The starting design is a 68-residue minibinder that sits against a DUF3515 family protein from a Streptosporangiales bacterium.

Target sequence: MCGCARTPEVSPPRPTGQAASACRALADRLPARVSDEERRETDPSSPFTAAWGDPPITVRCGVRKPAQLTPTAMLFTVDDVDWLPLPQDSDAPTRFYAVERRAYVEVVVPAEHAPASDALVDLGKAIAATIPKDPG

Starting binder: GVKIIDKGDHIEVWAPIDEERGIKIRIAPPPKDIKEIKKILEENAKLIKKVIPKKVYDELMKEFEKLQ

The two are predicted to dock like this:
């Protein structure tokens, strides 16, 4: 019993309107497994947060547009979902933002689950199915 | 194999992750030529390897050597 990870603390975003509706749809479609890790509860419980594994891969749906999303930012497209990675030095977790959609989704992939591509593939399917593109 | 797609205001470099999956790397503004693309990928190697496996990155860079 000792050595079980505590419930991940993941702060829920506060989206409104169409972003909130899209994030609720995403919550209903999130997979049971991401990167072969099993889903866990988050603290506090929220439709706008999710977690898998230990250390947790986390999702926060409905975050603000990241300031680092610039015209020259390098993006990675997986299953029609554009991802903005925010590199962190050393073995810090890597953050990935789904962008160009009605709601911004933050995904944190700890170094233990790197490289992130498996998680981005798994989550990207759900995001593409539930959060419409937001054409500029 | 490596595919480069010109979208006008950017380019996309397609990198296979495995037999079934791939990822596109968006580079903007569009580089002038293959040498400049390779340079950008080398300068951003640390970032790219957080997203794709090192083995996949290495194979991508080998393919760019063949295009020179």
């Amino acid at each position: 019993m000792c050595g079980c990870a505590r419930t991940p603390e993941v702060s829920p975003p506060r989206p409104t309107g169409q972003a909130a509706s899209a994030c609720r749809a995403l919550a209903d479609r999130l997979p049971a497994r991401v990167s072969d890790e099993e889903r866990r509860e988050t603290d506090p419980s929220s439709p706008f947060t999710a977690a898998w594994g230990d250390p947790p891969i986390t999702v926060r749906c409905g975050v603000r547009k990241p300031a680092q999303l610039t015209p020259t930012a390098m993006l990675f497209t997986v299953d029609d979902v554009d991802w903005l990675p925010l590199p962190q030095d050393s073995d810090a977790p890597t953050r990935f933002y789904a962008v160009e959609r009605r709601a911004y989704v933050e995904v944190v992939v700890p170094a233990e689950h790197a490289p992130a591509s498996d998680a981005l593939v798994d989550l990207g399917k759900a995001i593409a199915a539930t959060i419409p593109k937001d054409p500029g | 194999g490596v595919k480069i797609i010109d979208k006008g205001d950017h380019i996309e470099v397609w990198a296979p992750i495995d037999e079934e999956r791939g990822i596109k790397i968006r580079i903007a503004p569009p580089p002038k030529d293959i040498k400049e693309i390779k340079k950008i990928l080398e300068e951003n190697a640390k970032l790219i390897k957080k997203v794709i496996p090192k083995k996949v990155y290495d194979e991508l860079m080998k393919e760019f050597e063949k295009l020179q």

The binder's third strand pairs with a target strand, with backbone hydrogen bonds from Lys24 and Arg26 to the target's Thr77 and Leu75. Binder residues Ile23, Ile25, Asn44, Leu47, Ile48 and Val51 cover a hydrophobic patch formed by the target's Met74, Phe76, Val78, Pro85, Pro87 and Phe96. At the end of the binder's first helix, Lys50 and Val51 make backbone hydrogen bonds to the target's Ala116 and Ser117.

All structures and binding changes here are computed predictions, not measurements. Mutations are always in the binder, and every residue numbered 70 or higher belongs to the target. Each variant is built on and compared with the current lead, initially the starting design.

What does L47V do in the binder's first helix?

Result: The predicted effect is neutral, and the lead stays. Leu47 rests on the target's Pro85 and Pro87, while the shorter valine reaches only Pro85. Binder Lys50 loses its hydrogen bond to the Gln88 backbone, but Lys46 gains a salt bridge with Asp91, which may compensate.

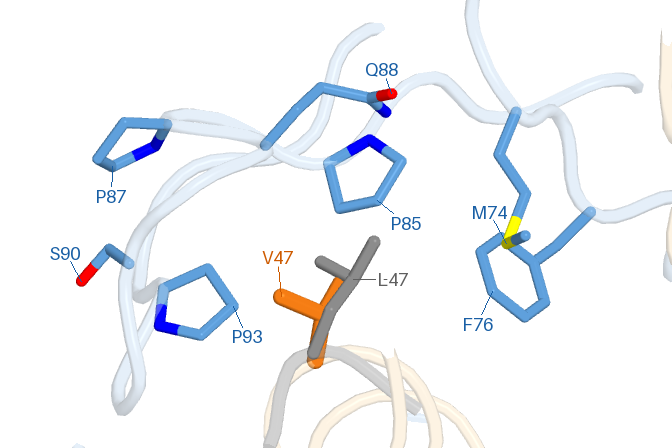
L47V near the target's Pro85 and Pro87, with the old side chain gray, the new one orange and target residues blue. Each close-up shows one of several predicted models, with close polar atoms joined by dashes; a bond that most other predictions lack is treated as absent in the text.

What happens when R26E reverses a charge on the pairing strand?

Result: Again the predicted effect is neutral, so the mutation is not kept. Glutamate preserves arginine's backbone bond and packing with the target's Leu75. It adds a hydrogen bond to Thr77 but lies near the like-charged Asp82, and the two may offset each other.

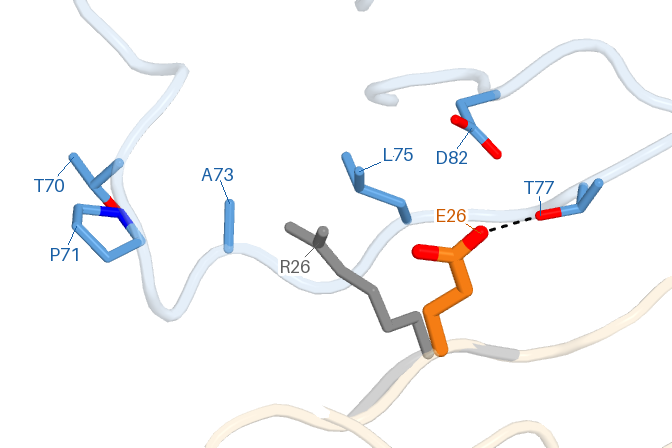
R26E with the target's Leu75, Thr77 and Asp82.

How does L47K/P53Y fare, changing the helix and the loop after it?

Result: The predicted effect is strongly negative. Lys47 leaves the target's Pro85 and Pro87 for Asp91, Pro93 and the Gln88 backbone. Tyr53 keeps proline's contact with Pro115 and adds a hydrogen bond to Asp118. Meanwhile, binder Ile23 comes off Phe76 and Val51 off Pro85. The new polar contacts probably cannot repay the lost hydrophobic packing, though neither mutation can be singled out.

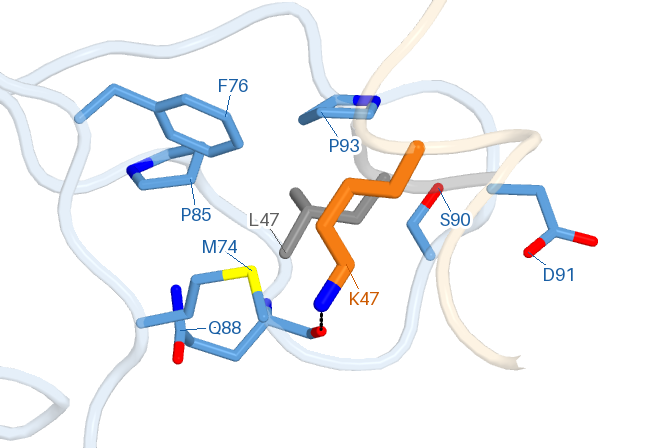
L47K among the target's Pro85, Gln88, Asp91 and Pro93.

What about L47F/I52H, which puts rings in the same region?

Result: This pair has a strongly negative predicted effect. In the lead, Leu47 lies on the target's prolines and Ile52 only grazes Pro115. The variant cannot be placed reliably on the target, so crowding by either ring is only a conjecture.

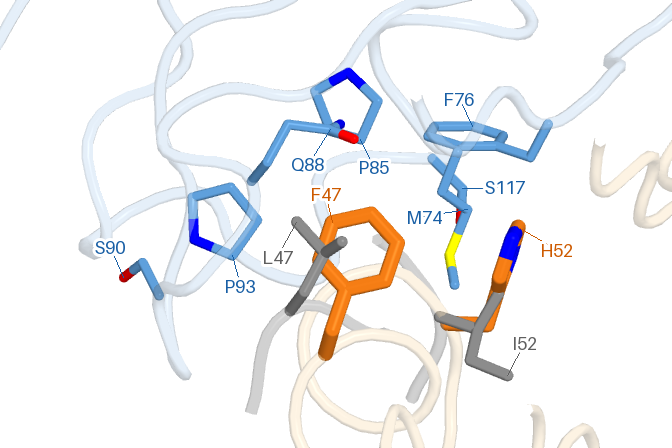
L47F/I52H near the target's Phe76, Pro85 and Ser117.

What follows from K50D/V51N at the helix's end?

Result: The prediction is strongly negative, with no dependable bound structure. In the lead, Lys50 contacts the target's Gln88 and Thr94, and Val51 nestles against Phe76, Pro85 and Phe96. Aspartate may be repelled by the loop bearing Asp89 and Asp91, and asparagine may suit the hydrophobic patch poorly. Either could be responsible.

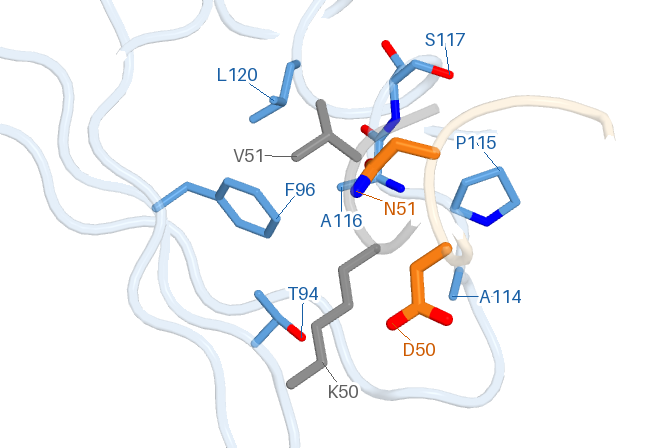
K50D/V51N laid onto the earlier design's pose, near the target's Thr94, Phe96, Ala116 and Ser117.

How does the interface respond to R26V/N44F, one mutation in the strand and one in the helix?

Result: The effect is predicted to be strongly negative. Phe44 keeps asparagine's contact with the target's Met74 and adds Phe76, but Val26 loses both the backbone bond and the packing with Leu75. Binder Ile23 also leaves Val78, and Ile25 leaves Phe76. Loosened strand pairing is a plausible cause, whichever mutation sets it off.

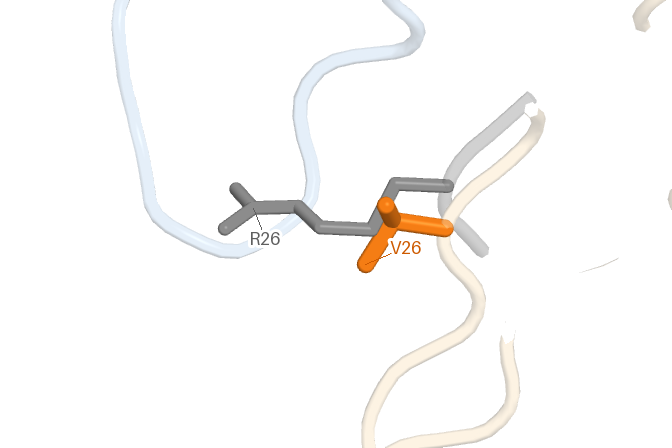
R26V, with the old binder laid onto the new pose and no target residue close enough to draw.

What does P29N do in the loop beyond the pairing strand?

Result: Its predicted effect is strongly negative. Pro29 leans on the target's Thr72, which asparagine hardly reaches. Lys50 loses its bond to Gln88 too, but that also happens harmlessly with L47V. Proline restricts the backbone, so it may be holding this loop in shape.

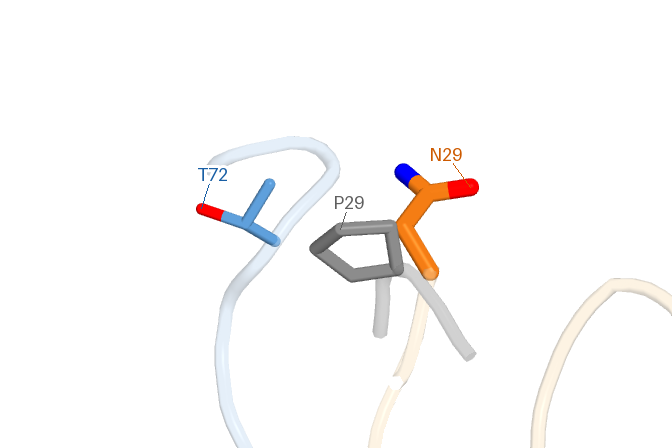
P29N beside the target's Thr72.

And R26F, an aromatic side chain on the strand?

Result: Here the predicted effect is strongly negative. Phenylalanine retains arginine's backbone bond and packing with the target's Leu75, and only the Lys50 bond to Gln88 disappears, so the contacts do not explain the drop. Since glutamate is tolerated, this position may prefer a flexible, polar side chain.

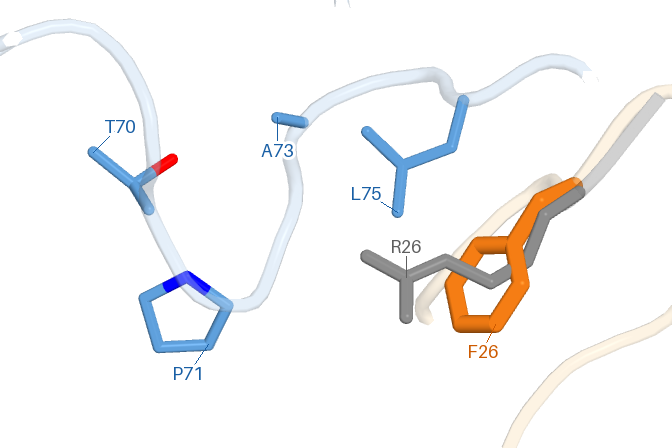
R26F with the target's Thr70, Pro71, Ala73 and Leu75.

What comes of W14Y, in the binder's second strand?

Result: The predicted effect is positive, and this variant becomes the current lead. Neither tryptophan nor tyrosine makes a lasting contact with the target. Any benefit is presumably indirect, perhaps through the binder's own fold.

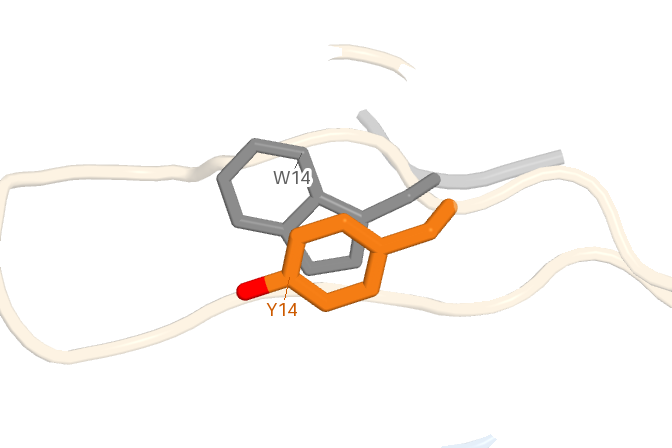
W14Y, with no target residue close enough to draw.

What if A28G removes a methyl group from the loop?

Result: A strongly negative effect is predicted. Ala28 only brushes the target's Pro71 and Thr72, and glycine brushes Thr72 alone. Farther away, binder Arg21 loses Val121 and Pro53 loses Pro115. Glycine's flexibility may let the binder shift as a whole.

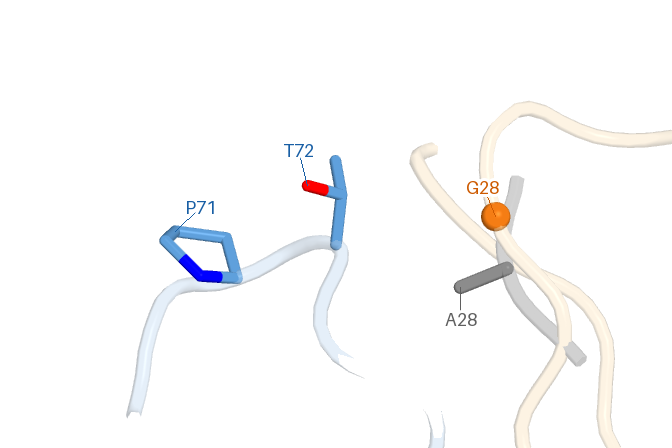
A28G near the target's Pro71 and Thr72.

How does K24L/K50R, replacing two lysines, compare?

Result: The predicted effect is positive, and both mutations join Tyr14 in the current lead. Leu24 keeps lysine's backbone bond and packing with the target's Thr77. Lys50, which in the preceding lead rests on Asp91 and Pro93, gives way to an arginine that hydrogen-bonds to Thr94 and the backbone of Asp89 and Ser90, while keeping the Ala116 bond. Arginine's several donors seem well matched to this loop, but Leu24 may share the credit.

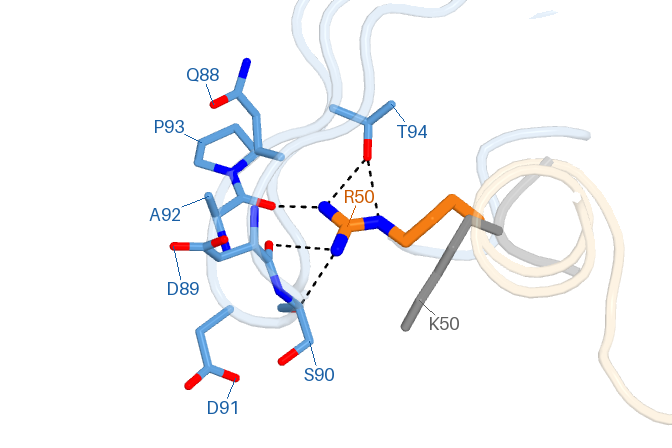
K50R beside the target's Asp89, Ser90 and Thr94.

Where does I23T/A28G take the design?

Result: The predicted effect is negative. Ile23 covers the target's Phe76 and Val78, whereas threonine trades that packing for a hydrogen bond to the Thr77 backbone. Gly28 again only skims Thr72. Lost hydrophobic cover may matter, but A28G alone is unfavorable in an earlier lead, so the cost of I23T is unclear.

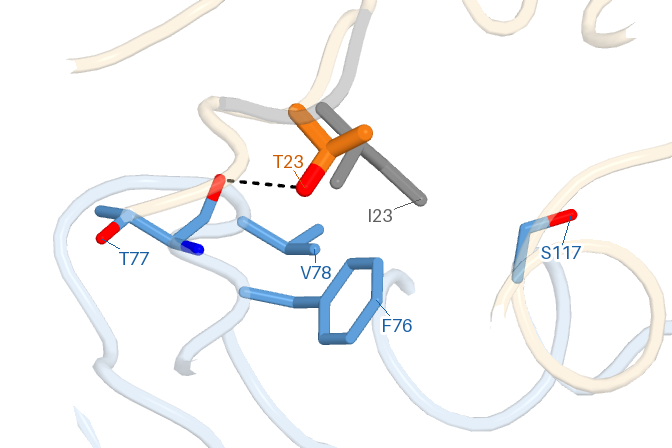
I23T with the target's Phe76, Thr77 and Val78.

What does I25F/L47I do, exchanging hydrophobic side chains in strand and helix?

Result: The prediction turns strongly negative. Ile25 contacts the target's Met74 and Phe76, but phenylalanine keeps only Phe76. Leu47, which in this lead spans Phe76, Pro85 and Pro87, becomes an isoleucine touching just Pro85. Shape appears to matter as well as hydrophobicity. The earlier tolerance of Val47 casts some suspicion on Phe25, without isolating it.

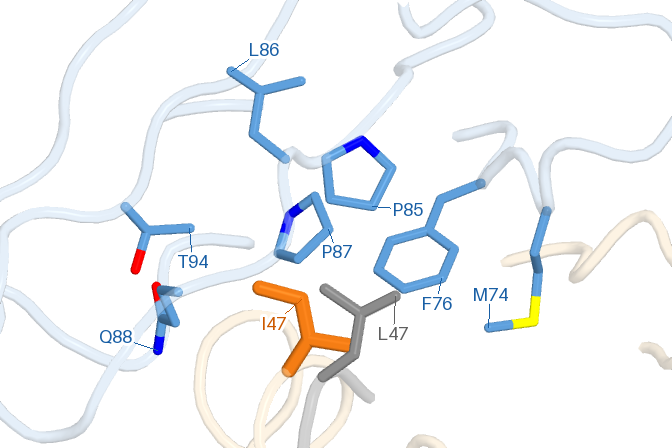
L47I near the target's Phe76, Pro85 and Pro87.

What happens with R26F/I52A?

Result: The predicted effect is strongly negative, and no trustworthy pose emerges. The lead's Arg26 pairs with the target's Leu75, while Ile52 has only a glancing contact with Pro115. R26F is already unfavorable alone, so little can be concluded about Ala52.

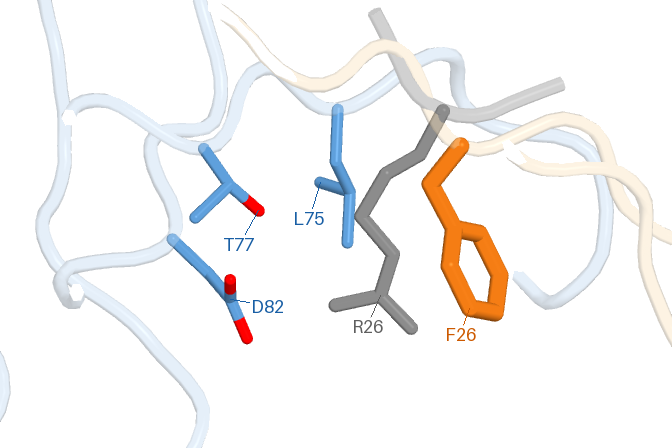
R26F with the target's Leu75, Thr77 and Asp82.

How about I17L/F64L, in the second strand and second helix?

Result: The pair has a positive predicted effect and gives the new current lead. Ile17 scarcely reaches the target's Ser117 and Val121, whereas leucine settles against Val78 and Ser117. Binder Arg21 also gains a salt bridge with Asp79. Position 64 has no stable target contact before or after. Leucine's branching may fit the patch's edge better at 17, though an indirect contribution from Leu64 remains possible.

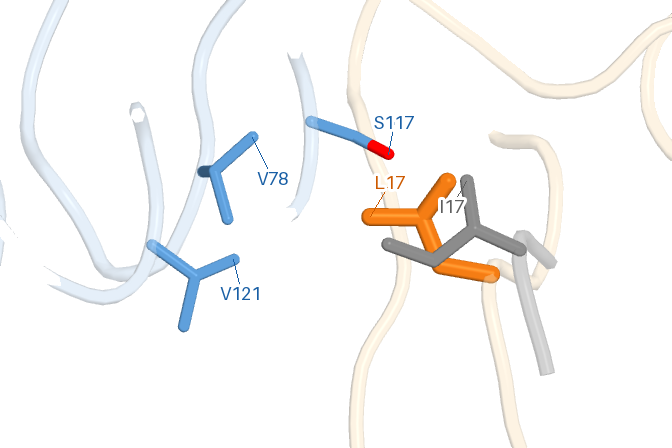
I17L with the target's Val78, Ser117 and Val121.

What does N44Y change on the first helix?

Result: The predicted effect is neutral, and the lead is retained. Tyrosine rests on the target's Met74 just as asparagine does, and binder Arg26 gains a hydrogen bond to the Pro71 backbone. There seems to be room for a ring here, with no evident reward.

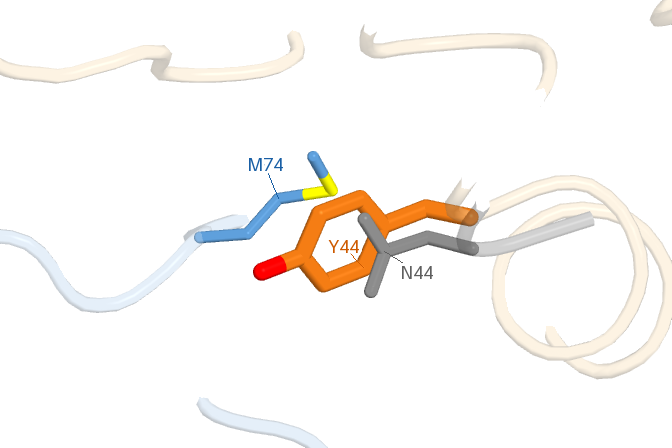
N44Y beside the target's Met74.

The best design overall carries W14Y/I17L/K24L/K50R/F64L. It has a confidently modelled interface and is predicted to bind far better than the starting design.

Final binder: GVKIIDKGDHIEVYAPLDEERGILIRIAPPPKDIKEIKKILEENAKLIKRVIPKKVYDELMKELEKLQ

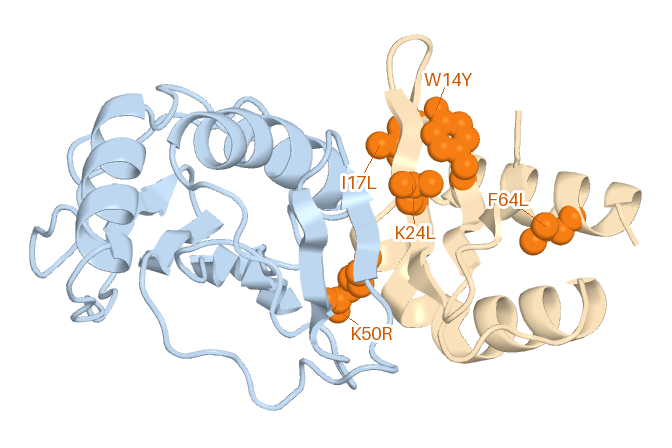
The final complex, with the target pale blue, the binder pale orange and side chains that differ from the start as orange spheres.

So what does this target want? The predictions favor a binder strand paired with the target's Leu75 and Thr77 through positions 26 and 24. Around it, they favor aliphatic side chains over the Met74, Phe76, Val78, Pro85 and Phe96 patch: Leu17, Ile23, Ile25, Ile48, Val51, and leucine or valine at 47.

At the margins, the favored design uses Arg50 to hydrogen-bond with the target's Ser90, Ala92 and Thr94, and Arg21 to meet Asp79. Position 26 does best with a flexible, polar side chain, and 44 accepts asparagine or tyrosine. Tyr14 is preferred to tryptophan despite making no steady target contact.

The predictions argue against Phe26 and against replacing Ala28 with glycine or Pro29 with asparagine. Less certainly, because these mutations come in pairs, they discourage polar residues at 23, 47 and 51, an acid at 50, valine at 26, and phenylalanine at 25 or 47.